Researcher: The target is profilin-1.
Target sequence: MAGWNAYIDNLMADGTCQDAAIVGYKDSPSVWAAVPGKTFVNITPAEVGILVGKDRSSFFVNGLTLGGQKCSVIRDSLLQDGEFTMDLRTKSTGGAPTFNITVTMTAKTLVLLMGKEGVHGGMINKKCYEMASHLRRSQY
Nanobody starting sequence, numbered straight along the chain: QVQLVESGGGLVQAGGSLRLSCAASGSNISNGIVGWYRQAPGKQRELVAAILVGDHINYADSVKGRFTLSRDNAKNTVYLQMNSLKPEDTAVYYCNVFKGRSYWGQGTQVTVSS

Computed backbone of the complex, before any changes:
Amino acid sequence: MAGWNAYIDNLMADGTCQDAAIVGYKDSPSVWAAVPGKTFVNITPAEVGILVGKDRSSFFVNGLTLGGQKCSVIRDSLLQDGEFTMDLRTKSTGGAPTFNITVTMTAKTLVLLMGKEGVHGGMINKKCYEMASHLRRSQY
Amino acid sequence: QVQLVESGGGLVQAGGSLRLSCAASGSNISNGIVGWYRQAPGKQRELVAAILVGDHINYADSVKGRFTLSRDNAKNTVYLQMNSLKPEDTAVYYCNVFKGRSYWGQGTQVTVSS
């Protein structure tokens, strides 16, 4: 999966994001590539199961985690044909900054992006959506 | 800003060959995510061949063994060698470079007569 690092580099190139990952969600879920030493590299199969699971309501009440980072779910269209996006925001205690996250689903992968402090969620959503659309167009 | 110019399309008899070219400017494609897509009238644009993971090339099943994607980094150009063409290959062929977003060329028409 070393070739997937080029996709991480592509996602990170404009300096608006602090973390990115490509995650396989079928059979045995695993991180195919991620920014080293950040949050998404630590995503677990259980966390993937919640993201792609049939229960689409509990995480609006309870939140979820990604690589152990607690997140609020802002909008969920991850399993919605023609959209395949999910927007989240990191939770914070003690006044630390929060960051916008988008998760997108393709035929074989989840694409995740986390913006830097102050980067608008719409920008993160657009970037993530564009990569996912490319992968879907390329049968991934 | 990436700009892409396709060439090499035309009318060809079934069983024939064509070589499409896509000259890129405004960005170096040597480590880029590049590919060819096609669109027949009334259909959605579909994959033909793309360089995805490493130098692995993903081909649509309908073109495997007949089409070959290559690139010439010195000329900043991507090629599609199309052999054993069939009428169902008739479409507008588009070059794509993905760099934060998709950039598309104008397209080049390929028409395969029976």
Structures and verdicts alike are computed predictions; no assay stands behind them. The first candidate makes three swaps: G54T in CDR2, plus N96L and S102R in CDR3. What do the old residues touch?

Modeller: S102 hydrogen-bonds to the target's R137, while G54 and N96 only graze the target's G3 and H134. Together the swaps are predicted to be very harmful, so the start remains the reference. The model finds no placement it trusts, leaving no new contacts to read. One possible problem is R102, which would bring positive charge towards the target's positive R137.

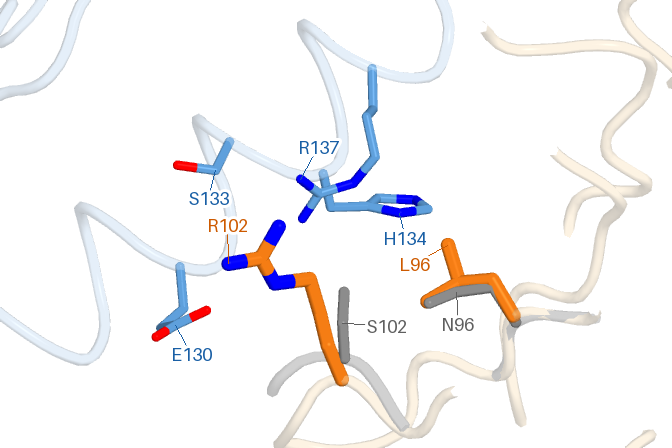
Close-up of S102R and N96L, with the variant laid onto the earlier pose: old side chains gray, new ones orange, and target residues E130, S133, H134 and R137 blue. Dashes in these pictures mark polar contacts in a single prediction; the text follows the consensus of the predictions, so the two can differ.

Researcher: Next, N58S in CDR2 with G100K and S102W in CDR3?

Modeller: All three old residues hold hydrogen bonds: N58's side chain to the backbone of the target's S138, G100's backbone to the target's N10, and S102 to the target's R137. This candidate is much less likely to bind, by the model, and the reference stands. Again no reliable pose emerges. K100 and W102 are far bulkier than what they replace, so crowding is a fair guess.

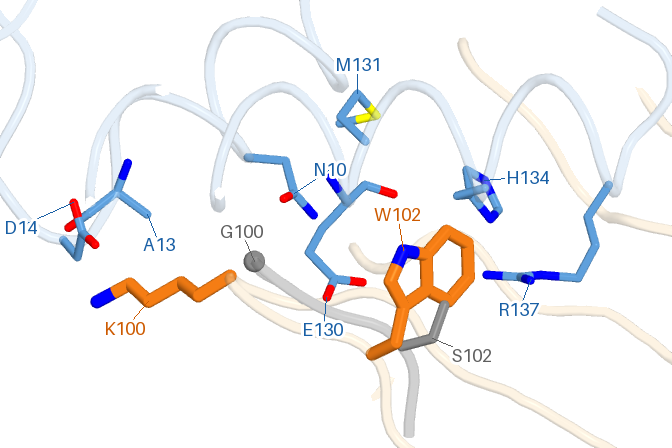
Close-up of S102W and G100K, with the variant laid onto the earlier pose, near target residues N10, A13, D14, E130, M131, H134 and R137.

Researcher: What about two lysines, N58K and F98K?

Modeller: N58 has that bond to S138. F98, in CDR3, is the busiest binder residue: its ring packs on the target's N10, E130, M131 and H134, and its backbone bonds to N10. The pair is predicted to be harmful, and the reference is kept. The pose is not dependable, but a charged, flexible lysine is probably a poor stand-in for an aromatic ring against M131.

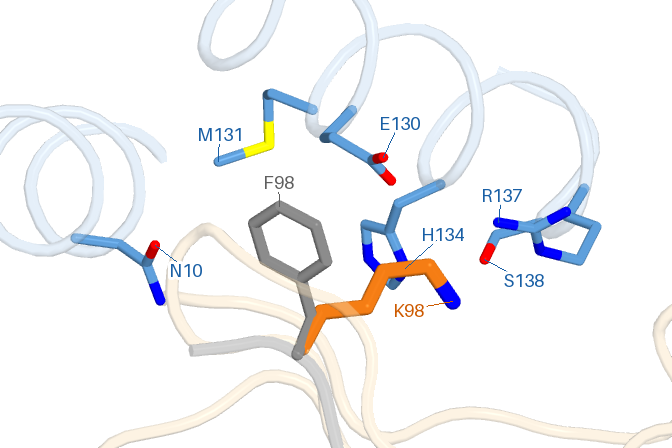
Close-up of F98K, with the variant laid onto the earlier pose, near target residues N10, E130, M131, H134, R137 and S138.

Researcher: Then V53I in CDR2 with G100T in CDR3?

Modeller: V53 packs on the target's G3 and W4, and G100 offers its backbone to N10. By the model the candidate is less likely to bind, so nothing carries forward. With no confident pose, the contacts can't say why; both swaps add bulk, which may not fit.

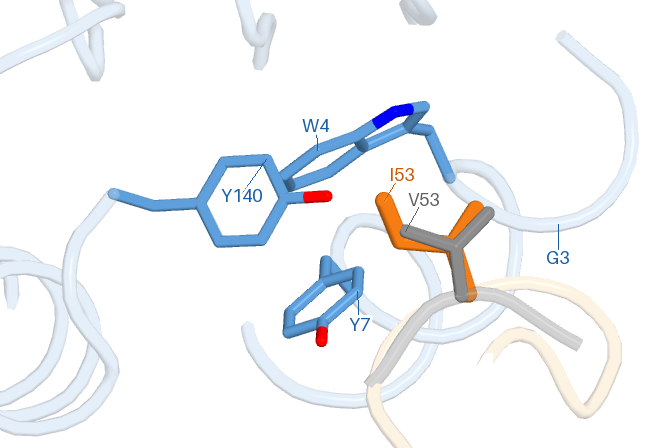
Close-up of V53I near target residues G3, W4, Y7 and Y140.

Researcher: Now I33L in CDR1, with V53G and G54S in CDR2?

Modeller: I33 packs on the target's Y7, N10 and H134, V53 on G3 and W4, and G54 just brushes G3. This candidate is more likely to bind, by the model, and becomes the reference with all three swaps. The contacts don't explain it: L33 keeps Y7 and N10 but drops H134, G53 merely grazes G3 and A6, S54 has no steady contact, and the neighbouring L52 stops packing on S138.

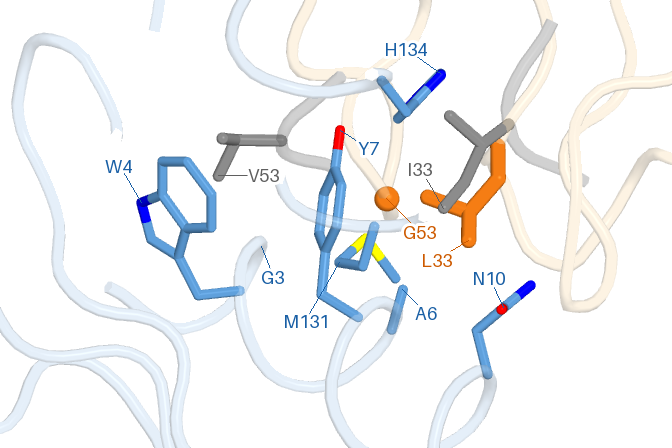
Close-up of I33L and V53G near target residues G3, W4, A6, Y7, N10, M131 and H134.

Researcher: On that reference, try G53M, N96P and F98W.

Modeller: G53 and N96 make only light contact, with the target's G3 and A6 and with H134 respectively. F98 still has its full set. The trio is predicted to be very harmful, so the reference doesn't move. The binder sits differently: M53 now packs on E130, M131 and H134, while W98 moves to A6 and Y7 and its backbone bonds to H134. Tryptophan is aromatic too, but its larger ring system may not fit where F98 sat.

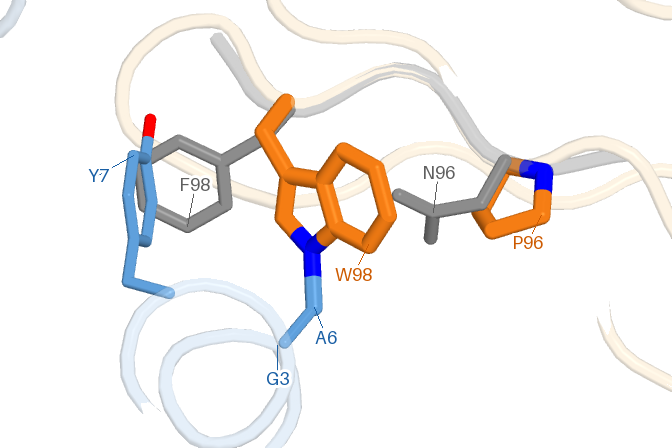
Close-up of F98W and N96P, with the old binder laid onto the new pose, near target residues G3, A6 and Y7.

Researcher: Two small CDR1 swaps, N31S and G32A, plus S102D in CDR3?

Modeller: N31 grazes the target's A6, G32 touches nothing steadily, and S102 has its bond to R137. The candidate is less likely to bind, by the model, and is dropped. Yet D102 forms a salt bridge with the target's R137 and a hydrogen bond to H134, though it also lies near the like-charged E130. L33 gains M131, and I51's backbone bonds to Y7. Those gains don't account for the verdict.

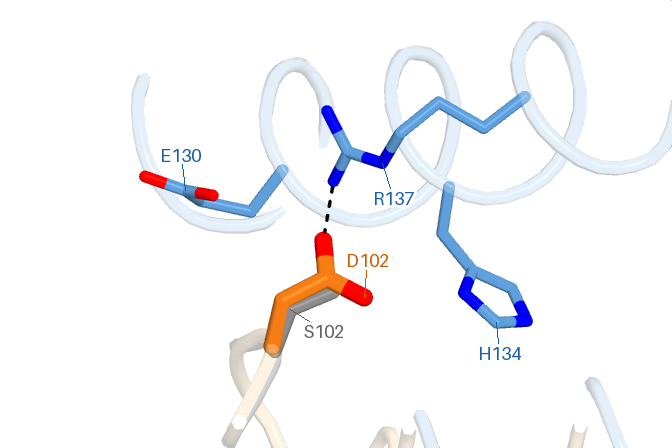
Close-up of S102D near target residues E130, H134 and R137.

Researcher: L52I in CDR2 and F98Y in CDR3?

Modeller: L52 packs on the target's Y140, and F98 on its usual four residues. The pair is predicted to be harmless, with no real change, so the reference stays as it is. I52 keeps Y140 and adds W4. Y98 keeps every F98 contact and adds a hydrogen bond to M131's backbone, which suggests the ring matters more than the extra hydroxyl.

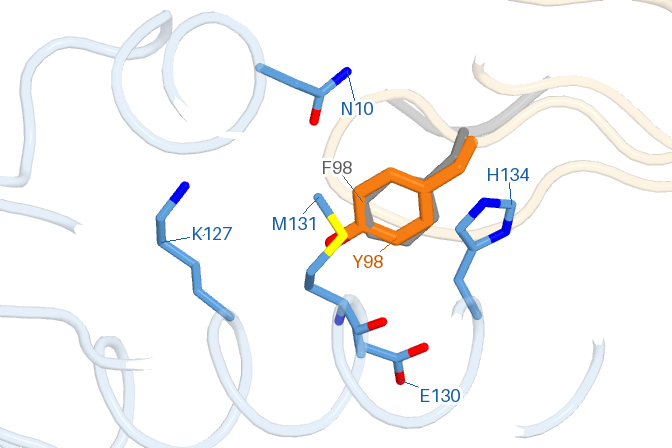
Close-up of F98Y near target residues N10, K127, E130, M131 and H134.

Researcher: N31F, N58Y and F98S together?

Modeller: That alters N31's light touch on A6, N58's bond to S138's backbone and F98's whole cluster. The result is much less likely to bind, by the model, and the reference holds. The pose shifts: F31 packs on the target's R137 and bonds through its backbone to H134, Y58 lands on A13, and S98 reaches only Y7. Serine is probably too small and polar to replace the phenylalanine ring.

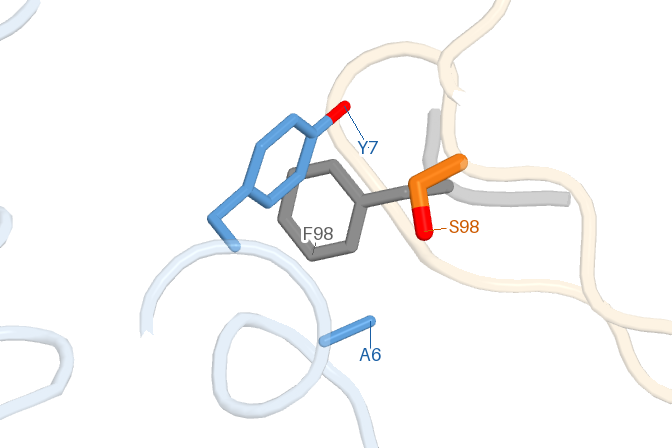
Close-up of F98S, with the old binder laid onto the new pose, near target residues A6 and Y7.

Researcher: L33N in CDR1, with F98I and R101Y in CDR3?

Modeller: L33 packs on the target's Y7 and N10, F98 on its four residues, and R101 skims E130. This set is predicted to be very harmful, and none of it is kept. No trustworthy pose comes out. N33 gives up a greasy side chain and I98 an aromatic one, and either loss could hurt.

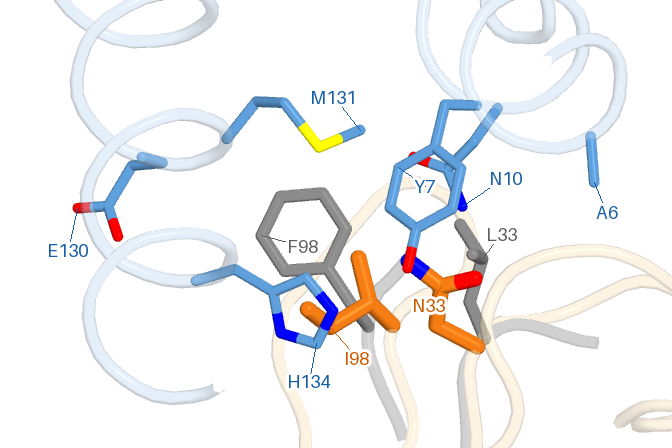
Close-up of F98I and L33N, with the variant laid onto the earlier pose, near target residues A6, Y7, N10, E130, M131 and H134.

Researcher: L33N again, now with N96M and F98G?

Modeller: The same L33 and F98 contacts are at stake, along with N96's faint touch on H134. Binding is again much less likely, by the model, and the reference survives. The placement is unreliable here too. Glycine has no side chain to pack, so losing F98's ring is a likely part of the trouble.

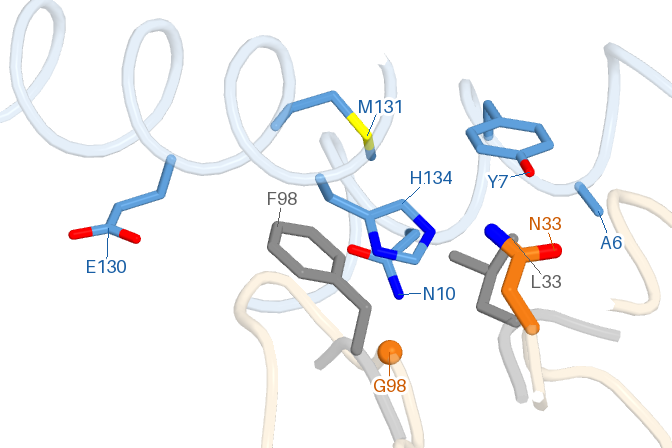
Close-up of L33N and F98G, with the variant laid onto the earlier pose, near target residues A6, Y7, N10, E130, M131 and H134.

Researcher: K99L with S102D, both in CDR3?

Modeller: K99 grazes the target's N10; S102 bonds to R137. The two are predicted to be harmful together, so neither is adopted. L99 still only grazes N10. D102 regains its salt bridge with R137 and bond to H134, L33 adds M131 and H134, and I51's backbone reaches Y7, but Y37 loses a hydrogen bond to S138. Whether that loss decides it is unclear.

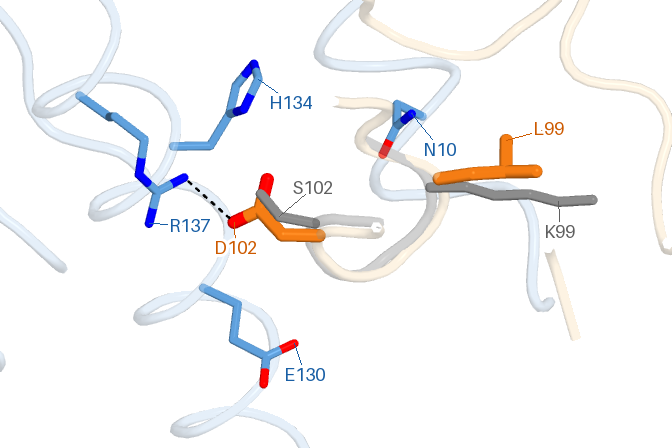
Close-up of S102D and K99L near target residues N10, E130, H134 and R137.

Researcher: G32A with S102D, leaving N31 alone?

Modeller: G32 has no steady contact, and S102 has its R137 bond. The candidate is less likely to bind, by the model, and the reference is unchanged. D102 makes the same salt bridge and H134 bond, again close to E130. L33 trades N10 for M131 and H134. Nothing here clearly explains the drop.

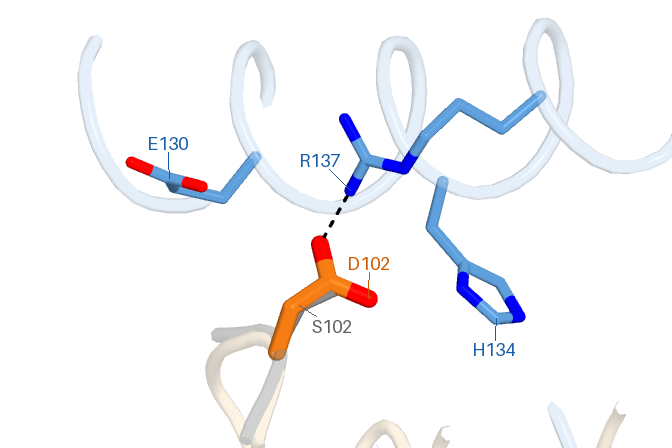
Close-up of S102D near target residues E130, H134 and R137.

Researcher: S102D once more, with L52I and H56D in CDR2?

Modeller: L52 packs on the target's Y140, H56 brushes it, and S102 bonds to R137. This time the set is predicted to be helpful, and all three swaps enter the reference. I52 packs on W4 and Y140, and D56 touches nothing steadily. D102 has the salt bridge to R137 and the H134 bond, and now packs on H134 as well. Opposite charges suit R137, but S102D fell short in other company, so the credit can't be assigned.

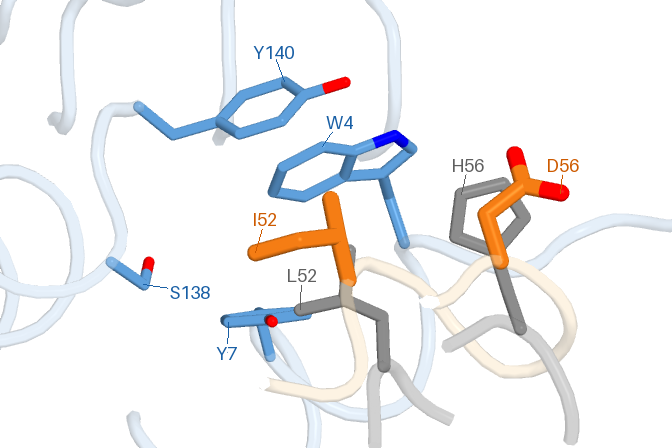
Close-up of L52I and H56D near target residues W4, Y7, S138 and Y140.

Researcher: L33M in CDR1 and S54T in CDR2?

Modeller: L33 packs on the target's Y7 and N10, and S54 barely reaches G3. The candidate is more likely to bind, by the model, so M33 and T54 join the reference. M33 keeps both contacts and adds A6, while T54 now packs on G3. Slightly larger side chains seem to fill space at both spots.

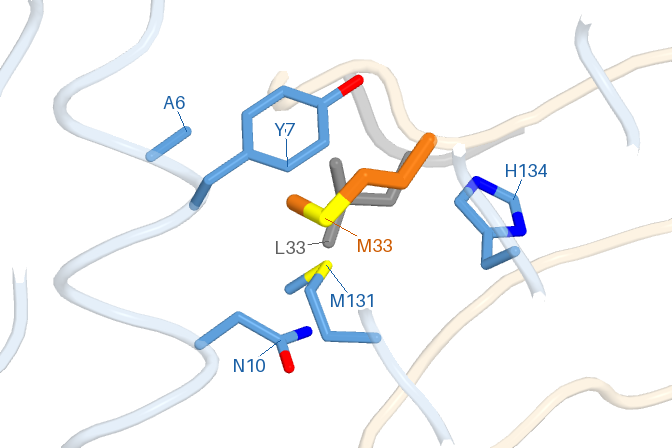
Close-up of L33M near target residues A6, Y7, N10, M131 and H134.

Researcher: S30I in CDR1, with I52L and G53V in CDR2?

Modeller: S30 grazes the target's M1 and A2, I52 packs on W4, S138 and Y140, and G53 lightly touches A2, G3, W4 and Y7. Together they are predicted to be very harmful, and the reference stays put. No firm pose appears. L52 and V53 were both in the starting design, so the setting, or I30, may matter; the added bulk at 53 is another suspect.

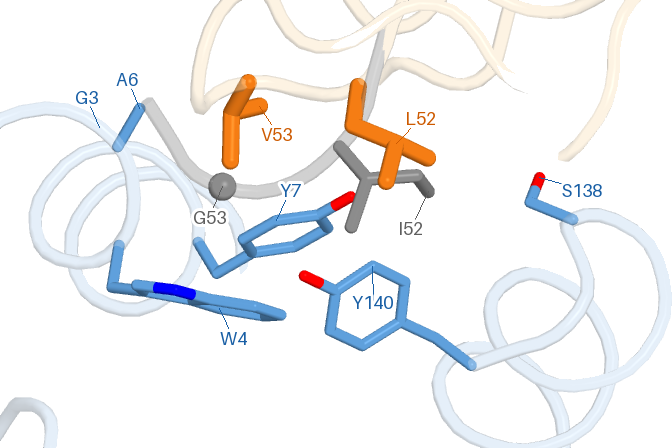
Close-up of G53V and I52L near target residues G3, W4, A6, Y7, S138 and Y140.

Researcher: And A50L and D55M in CDR2, with D102E in CDR3?

Modeller: A50 and D55 barely meet the target's S138 and A2. D102 has its salt bridge with R137 and its contacts with H134. Binding is much less likely, by the model, and the swaps are rejected. The pose is not credible. E102 keeps the negative charge, so charge loss isn't the cause there; its extra length, or the bulk of L50, might be.

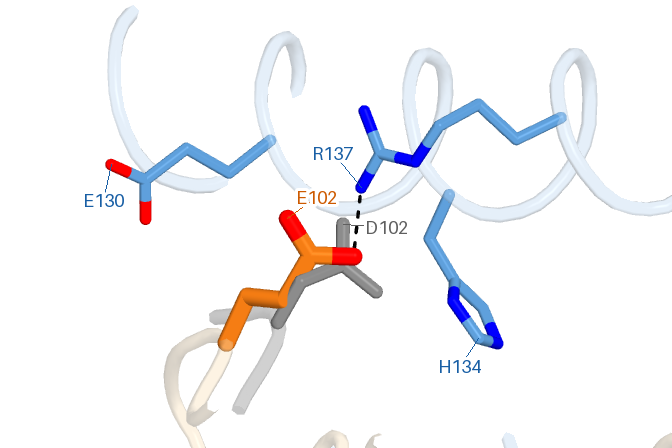
Close-up of D102E near target residues E130, H134 and R137.

Researcher: So which design is best overall?

Modeller: The reference carrying I33M, L52I, V53G, G54T, H56D and S102D. It is much more likely to bind than the start, by the model, with a confident predicted interface.
Best design: QVQLVESGGGLVQAGGSLRLSCAASGSNISNGMVGWYRQAPGKQRELVAAIIGTDDINYADSVKGRFTLSRDNAKNTVYLQMNSLKPEDTAVYYCNVFKGRDYWGQGTQVTVSS

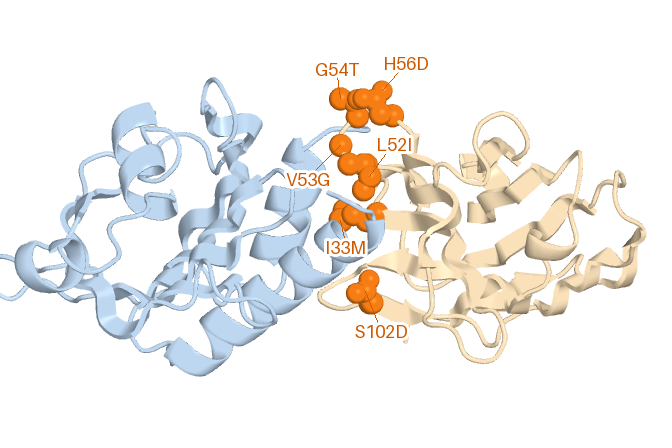
The whole final complex, with the target pale blue, the binder pale orange and the side chains that differ from the start as orange spheres.

Researcher: What does this target want from a binder?

Modeller: The predictions favor an aromatic ring at binder position 98, set among the target's N10, E130, M131 and H134. F and Y both serve; K, W, S, I and G all appear in losing candidates, though never alone. Position 33 favors a greasy side chain, most recently M, against A6, Y7 and N10; N fails twice, each time beside a change at F98.

In CDR2, I52 suits W4, S138 and Y140, G53 keeps its spot slim, and T54 packs on G3. Bulkier I, M and V at 53 lose, always in company. N58 is best kept for its bond to S138's backbone, and G100 for its backbone bond to N10; no replacement tried at either wins.

At 102, D pairs with R137 and H134, but it wins only alongside L52I and H56D, so its worth depends on the setting. R, W and E there all sit in losing sets. Framework residues Y37 and W104 pack on R137, and L47 on S138 and Q139; they are never swapped, so keeping them is the cautious choice.